Biochemist: Which surface does this minibinder cover on IstB, the IS21-like element helper ATPase from Sediminispirochaeta?

The target is: EAFDLSWPKGGLTQKQFNELSNLAFIERRENIILLGPSGLGKTHLMTALGQKACLNGYTAYFISCLDLLERLQRSRDQGRLKNKLTWFGKPHVLLIDEVGYENLNSEQAALFFQLINTRYERGSIILTSNKTFGKWGEIMADDAVATATLDRLLHHSHVVSLKGDSYRMKDRMKIGAVGF

The 72-residue starting binder is: MSREEKMGPRLYLANSPGDPEGPDGHYVLLVPYVDENGEVQHTIVYFDSKELVMRFLGISEEFLRRFVRRIR

Predicted structure:
Amino acid sequence: EAFDLSWPKGGLTQKQFNELSNLAFIERRENIILLGPSGLGKTHLMTALGQKACLNGYTAYFISCLDLLERLQRSRDQGRLKNKLTWFGKPHVLLIDEVGYENLNSEQAALFFQLINTRYERGSIILTSNKTFGKWGEIMADDAVATATLDRLLHHSHVVSLKGDSYRMKDRMKIGAVGF
Amino acid sequence: MSREEKMGPRLYLANSPGDPEGPDGHYVLLVPYVDENGEVQHTIVYFDSKELVMRFLGISEEFLRRFVRRIR
């Protein structure tokens, strides 16, 4: 297979990876939220799941959070935001890297919410973030926007928290529900 | 056999159908897979940059340049 199962996966047991790799989350329109400090293999896990998806016939789009917001801002300035949101709503899986790496201004936070809302119950998102959910008030410029965004994002989601060890260190990590 | 039955991903820089932003949008990867009936199909992965393609495929920039040229 394209995914090598002989190596320990940092922050995720092989059983948990296998469960996500059955891709049921795509058919159920569920999200996958990968949290943890930088360097723990979040992006590697995201791309592994994305590769599995495309090898099973699911379309995908891979973009960083800030680049996503730049494209949305440009389209809004041109009077075409709805068309762009529809475009990002089409892939079976949207892979958003590095959410919360930099804080968003109010405009960006609103655009991010609109995107999450567009995909809510219609498509899957896999995203990575180095911030706990309690910090998303800082990311989203205010607590109300953060709460609304998380409500949509997490309602149908799988949260994976990578703690203490990285994939590159081959250490075992605790996998499960995040204590936010 | 047609190129569509060849078992290899194809990568090009393109305007994707339905993207209103035009020709500077993204990379498109066509990924062959075998469906439940044993027939070769293709799916699409869009990338916003060359860097994301490299991360997704786990390849170097040197390999990507050869790969893209073959598709173009």
């Amino acid at each position: 297979e394209a995914f090598d199962l002989s190596w320990p996966k940092g922050g995720l047991t092989q059983k948990q990876f296998n469960e996500l790799s059955n891709l049921a989350f795509i058919e159920r329109r569920e999200n996958i939220i990968l949290l943890g400090p930088s360097g723990l293999g979040k992006t590697h896990l995201m791309t592994a799941l994305g590769q599995k998806a495309c090898l099973n016939g699911y379309t995908a789009y891979f973009i960083s959070c800030l680049d996503l917001l730049e494209r949305l801002q440009r389209s809004r300035d041109q009077g075409r935001l709805k068309n762009k949101l529809t475009w990002f709503g089409k892939p079976h899986v949207l892979l958003i890297d590095e959410v919360g790496y930099e804080n968003l201004n109010s405009e960006q936070a609103a655009l991010f919410f609109q995107l999450i809302n567009t995909r809510y119950e219609r498509g899957s998102i896999i995203l990575t973030s180095n911030k706990t959910f309690g910090k998303w008030g800082e990311i989203m410029a205010d607590d109300a926007v953060a709460t609304a965004t998380l409500d949509r994002l997490l309602h149908h989601s799988h949260v994976v928290s990578l703690k203490g060890d990285s994939y590159r260190m081959k250490d075992r990590m605790k996998i499960g529900a995040v204590g936010f | 056999m047609s190129r569509e039955e060849k078992m290899g991903p194809r990568l090009y820089l393109a305007n994707s159908p339905g993207d209103p932003e035009g020709p500077d949008g993204h990379y498109v990867l066509l990924v062959p897979y075998v469906d439940e009936n044993g027939e070769v199909q293709h799916t699409i992965v869009y990338f916003d940059s060359k860097e994301l393609v490299m991360r997704f495929l786990g390849i170097s920039e040197e390999f990507l340049r050869r790969f893209v040229r073959r598709i173009r």

Structural biologist: It covers an exposed strand edge and the neighbouring helices. The binder's third strand pairs with the backbone of target Ala60 and Phe62, its second helix rests against Phe62 and Ile63, and a loop reaches toward target Lys84 and Trp87. All structures and binding effects here are computed, not measured.

Biochemist: Binder loop residue Asp48 hydrogen-bonds to target Tyr61 and Phe62, touches Ile63 and forms a salt bridge with Arg71, close to Asp67. Does D48G weaken or strengthen the grip?

Structural biologist: It is predicted to strengthen it, so this mutant becomes the parent sequence. Gly48 keeps the backbone bond to Phe62 and bonds to Arg71 through its own backbone. Relief of repulsion from Asp67 may help in this setting.

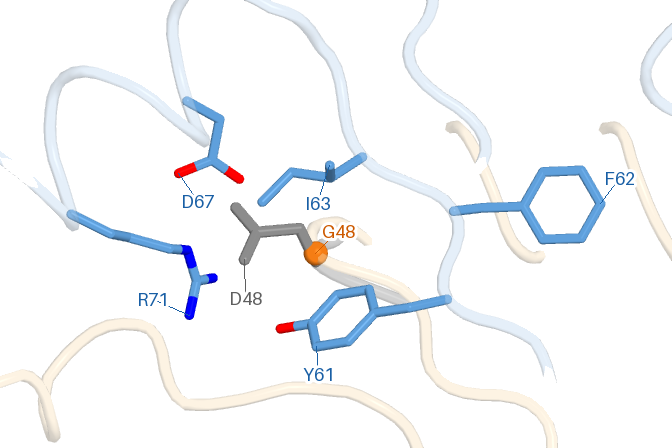
D48G is shown with the old side chain in gray, the new residue in orange, and target Tyr61, Phe62, Ile63, Asp67 and Arg71 in blue. Dashes in these pictures mark polar contacts in a single prediction; some don't hold up in repeat predictions, and the text doesn't count them.

Biochemist: Leu52, in the binder's second helix, touches target Phe62 and Ile63. Is L52F an upgrade?

Structural biologist: No, a large predicted downgrade. No reliable binding arrangement emerges, so the larger ring's contacts cannot be read.

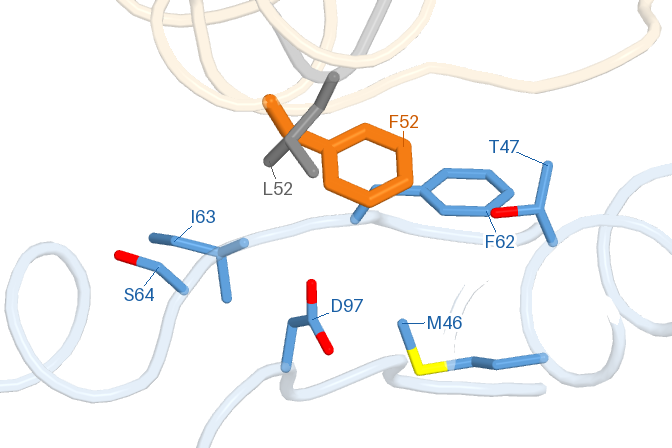
L52F is shown with target Phe62, Ile63, Ser64 and Asp97.

Biochemist: In the parent sequence, neither loop residue Glu21 nor helix residue Met54 holds a steady target contact. Would binding be better or worse after E21D/M54L?

Structural biologist: Worse, the predictions suggest. Asp21 gains a hydrogen bond to target Ser75 and a salt bridge with Lys84, while Leu54 makes no lasting contact. Those gains don't explain the decline, and neither substitution can be blamed alone.

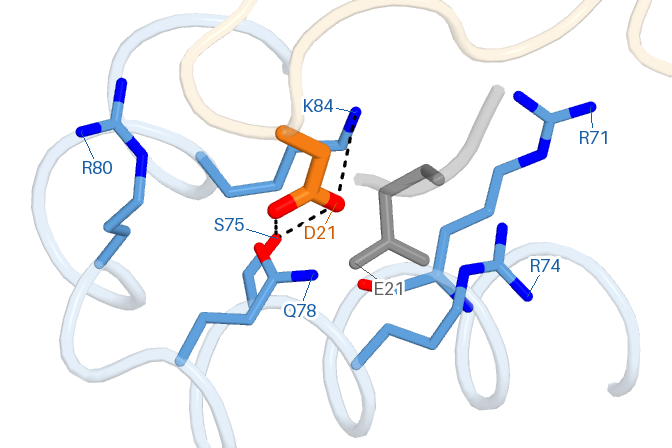
E21D is shown near target Ser75 and Lys84, with the old binder laid onto the new pose.

Biochemist: Binder Arg55, in the second helix, touches target Thr43 and pairs with Asp97. Will R55E let the binder engage more strongly?

Structural biologist: No, about as strongly, as modelled. Glu55 hydrogen-bonds to target His44 and touches Thr47, perhaps offsetting the lost salt bridge. The parent sequence keeps arginine.

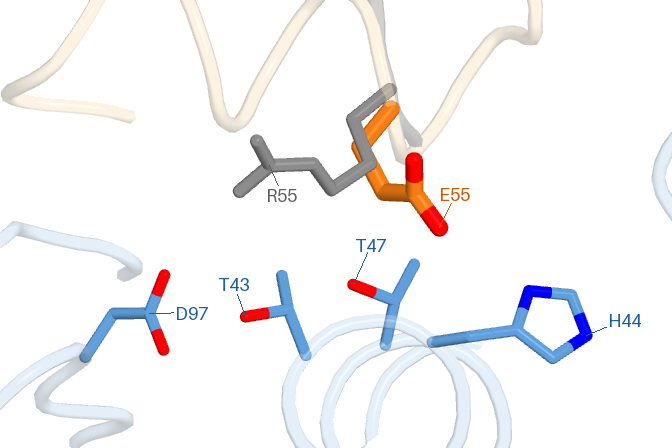
R55E is shown with target Thr43, His44, Thr47 and Asp97.

Biochemist: Binder loop residue Pro20 has no stable target contact now. Does P20T loosen or tighten the grip?

Structural biologist: Neither, the computed grip is essentially unchanged. Threonine finds no steady partner either, and proline stays.

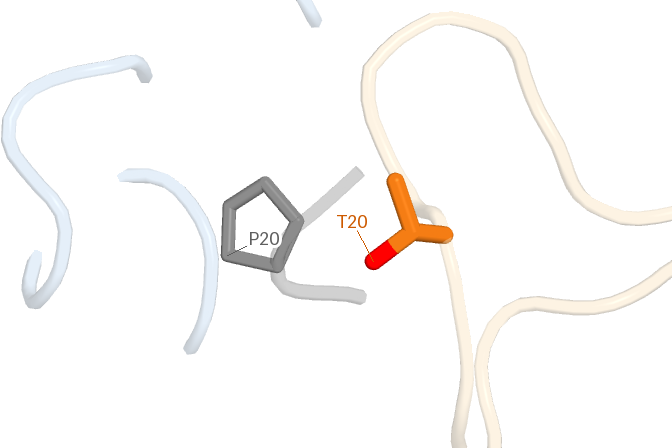
P20T is shown with the old binder laid onto the new pose and no target residue close enough to draw.

Biochemist: Gly8, in a binder loop, also lacks a steady contact. Is G8R an upgrade?

Structural biologist: Yes, a predicted upgrade, and it joins the parent sequence. Arg8 makes no consistent target contact, so the interface offers no explanation.

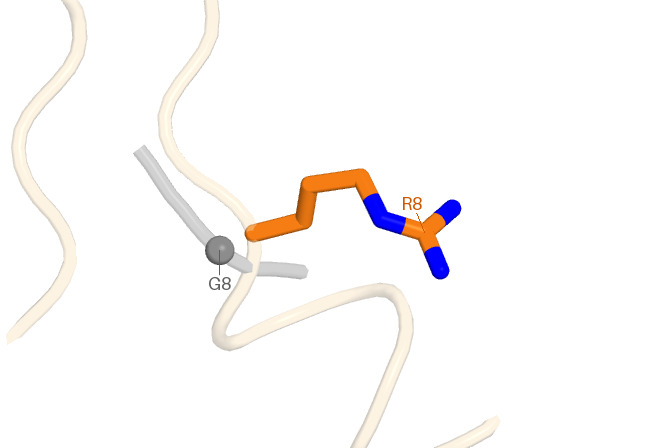
G8R is shown with no target residue close enough to draw.

Biochemist: His26, in the binder's second strand, touches target Trp87, and binder Leu52 meets Phe62 and Ile63. Would binding be better or worse after H26D/L52F?

Structural biologist: Better, by prediction, and both are carried forward. Asp26 hydrogen-bonds to target Tyr61 and forms a salt bridge with Arg71. Phe52 lies against target Phe62, Ile63, Ser64 and Asp97, while binder Arg55 loses its salt bridge. Since L52F alone fares badly, the ring may need support from Asp26 or the recently added Arg8.

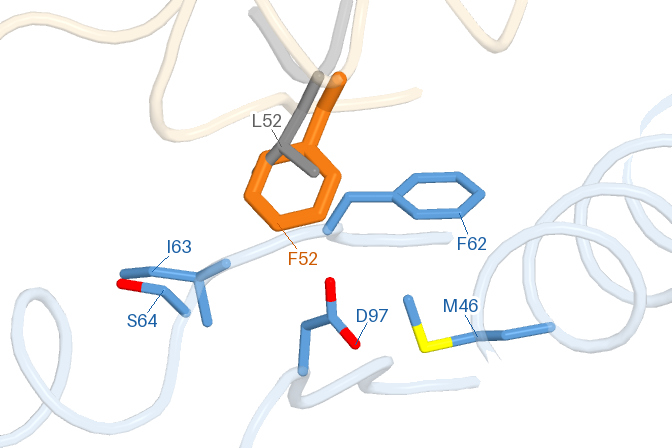
L52F is shown with target Met46, Phe62, Ile63, Ser64 and Asp97.

Biochemist: Phe67, in the binder's third helix, has no steady target contact. Will F67R make the binder engage more strongly?

Structural biologist: No, far less strongly, according to the model. Arg67 only grazes target Val178. Replacing a hydrophobic ring with a charge may disturb the binder's own fold.

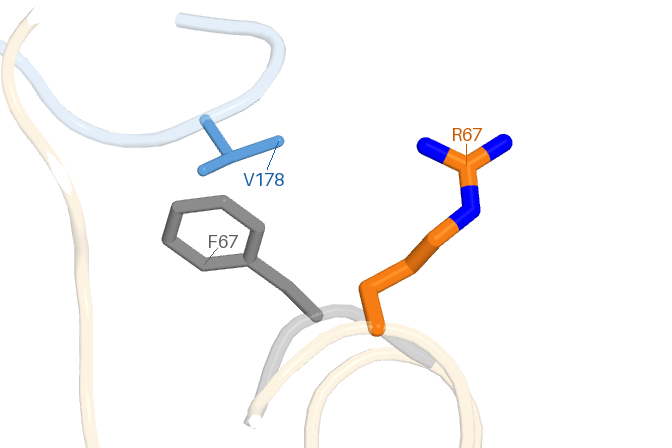
F67R is shown near target Val178, with the old binder laid onto the new pose.

Biochemist: Binder loop residue Asp19 forms a salt bridge with target Arg80 and touches Lys84. Does D19E weaken or strengthen the grip?

Structural biologist: It weakens the predicted grip. Glu19 holds neither contact, binder Pro17 leaves target Trp87, and binder Gly25 loses its bond to Arg71. The charge is the same, so the extra length probably unsettles the loop.

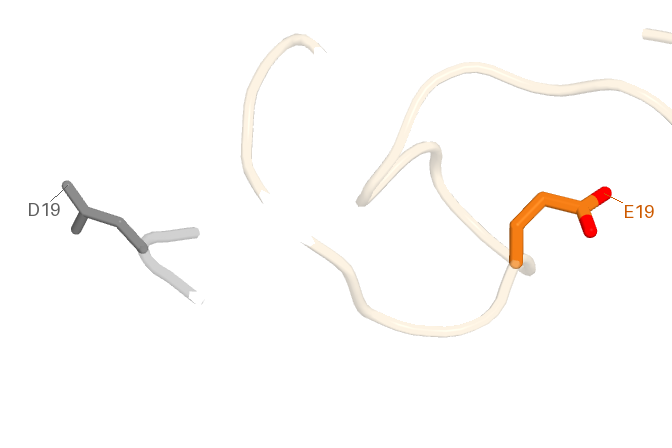
D19E is shown with the old binder laid onto the new pose and no target residue within drawing range.

Biochemist: Gly18, in the same binder loop, just brushes target Trp87. Is G18F an upgrade?

Structural biologist: No, a computed downgrade. Phe18 does settle against Trp87, but binder Thr43 loses its packing against target Tyr58. The bulky ring may shift how the binder sits.

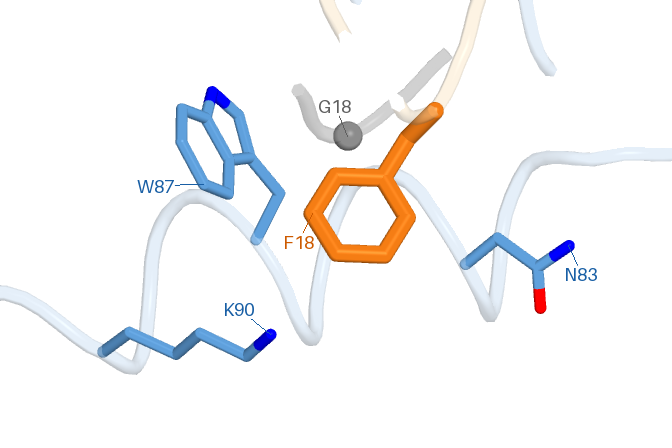
G18F is shown with target Asn83, Trp87 and Lys90.

Biochemist: Binder Gly25, in the second strand, and Gly48 both bond through their backbones to target Arg71, and Gly48 also pairs with Phe62. Would G25L/G48D bind better or worse?

Structural biologist: Better, in the model, and this mutant becomes the parent sequence. Leu25 keeps its bond to Arg71. The restored Asp48 still pairs with Phe62, touches target Ile63 and Asp67, and hydrogen-bonds to the Ser64 backbone. That bond may now offset the like charge of Asp67, but the two substitutions' effects cannot be separated.

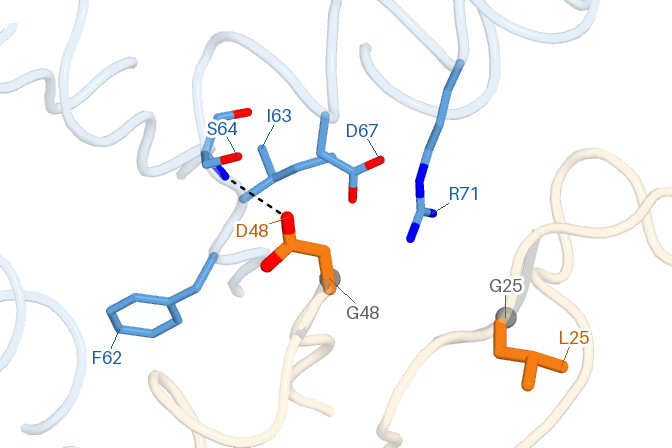
G25L/G48D is shown with target Phe62, Ile63, Ser64, Asp67 and Arg71.

Biochemist: Binder loop residue Pro17 touches target Trp87, and Tyr33, in the binder's second strand, covers target Leu55, Asn56 and Gly57. Will P17F/Y33L engage more strongly?

Structural biologist: No, it is expected to engage about as strongly, and is not kept. Phe17 still touches Trp87 and adds a backbone hydrogen bond with target Lys84, while Leu33 reaches only Leu55. Gains and losses may cancel.

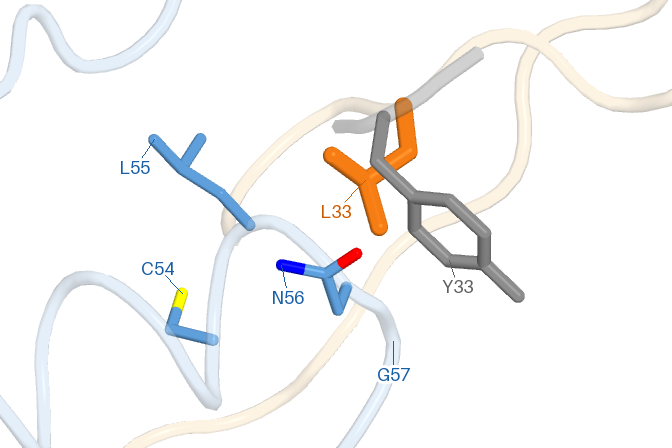
Y33L is shown with target Cys54, Leu55, Asn56 and Gly57.

Biochemist: Binder Gly18 skims target Lys84 and Trp87, and Ile44, in the binder's third strand, pairs with target Ala60. Does G18D/I44V loosen or tighten the grip?

Structural biologist: Neither, the predicted grip is much the same, and the parent sequence stands. Asp18 rests against Lys84 and Trp87, forming a salt bridge with the lysine, and Val44 preserves the backbone pairing. Surface salt bridges often add little because water competes for the charges, which may apply here.

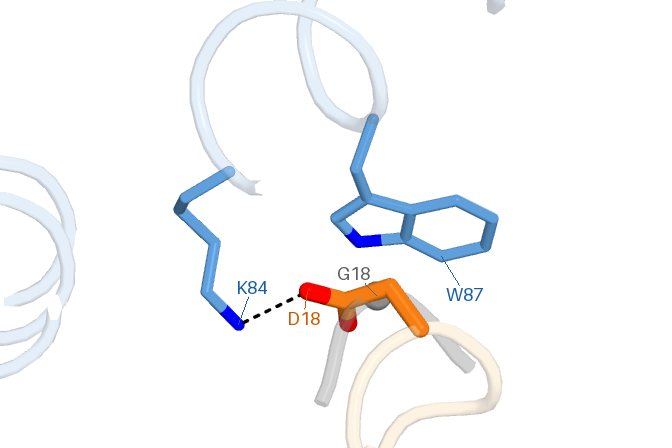
G18D is shown with target Lys84 and Trp87.

Biochemist: Pro32, in the binder's second strand, hardly reaches target Leu55, and binder Ile44 has that bond to Ala60. Is P32K/I44M an upgrade?

Structural biologist: No, a modelled downgrade. Lys32 still only brushes Leu55 and Met44 keeps the backbone bond, so the contacts leave the loss unexplained.

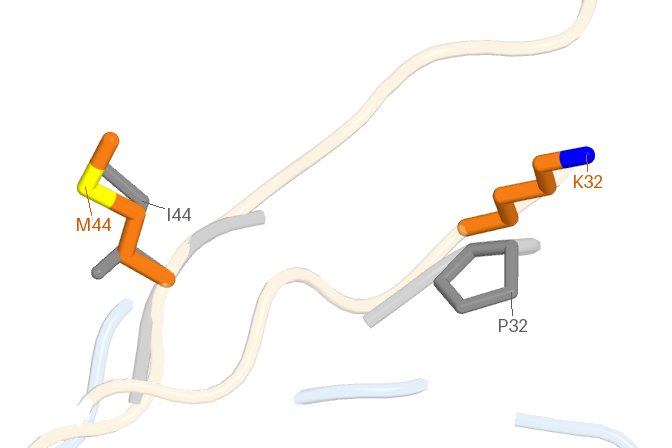
P32K/I44M is shown with no target residue near enough to draw.

Biochemist: Binder Asp48 bonds to the backbone of target Phe62 and Ser64 and touches Ile63 and Asp67. Would binding be better or worse after D48S?

Structural biologist: Neither, it is predicted to be similar, so aspartate stays. Ser48 keeps the Phe62 and Ile63 contacts and hydrogen-bonds to Asp67 instead of Ser64. Trading one bond for another, even with less repulsion, seems to come out even.

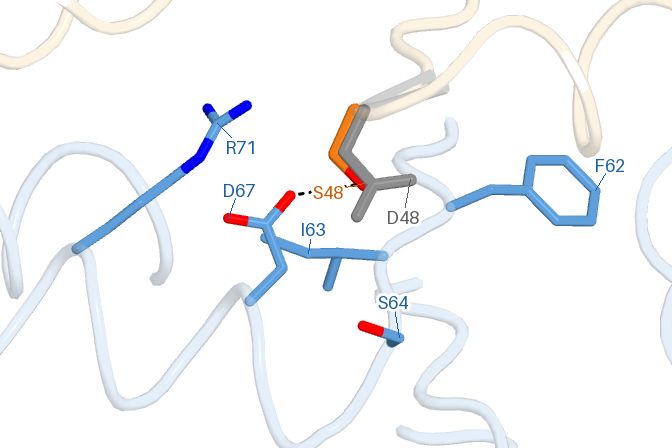
D48S is shown with target Phe62, Ile63, Ser64, Asp67 and Arg71.

Biochemist: Which design is best overall?

Structural biologist: The G8R/G25L/H26D/L52F mutant, which is predicted to bind far better than the start and has a confidently modelled interface.

Its sequence is: MSREEKMRPRLYLANSPGDPEGPDLDYVLLVPYVDENGEVQHTIVYFDSKEFVMRFLGISEEFLRRFVRRIR

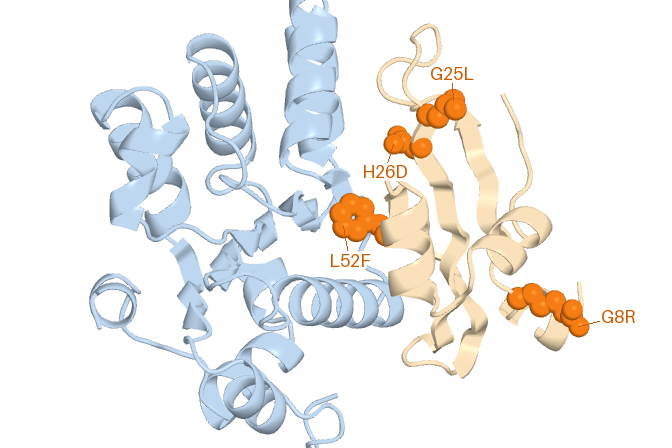
The final complex is shown with the target in pale blue, the binder in pale orange and the side chains that differ from the start as orange spheres.

Biochemist: What does this target want from a binder?

Structural biologist: The predictions favor backbone pairing from binder positions 44, 46 and 48 to target Ala60 and Phe62. Around it, hydrophobic binder residues Val45, Tyr46, Phe47, Phe52 and Phe56 cover target Cys54, Tyr61, Phe62 and Ile63, while binder Tyr33 and Thr43 lie against the target's Gly57 region. They also favor aspartates at binder positions 19, 24 and 26, facing the basic patch of target Arg71, Arg74, Arg80 and Lys84.

Context matters in the binder: Phe52 is favored only alongside Asp26 and Arg8, position 48 accepts aspartate or serine with Leu25 present, and position 55 tolerates either charge in the setting tried. The predictions argue against lengthening Asp19, putting a bulky ring at 18 or replacing Phe67 with arginine, and against assuming that an added contact means a better design.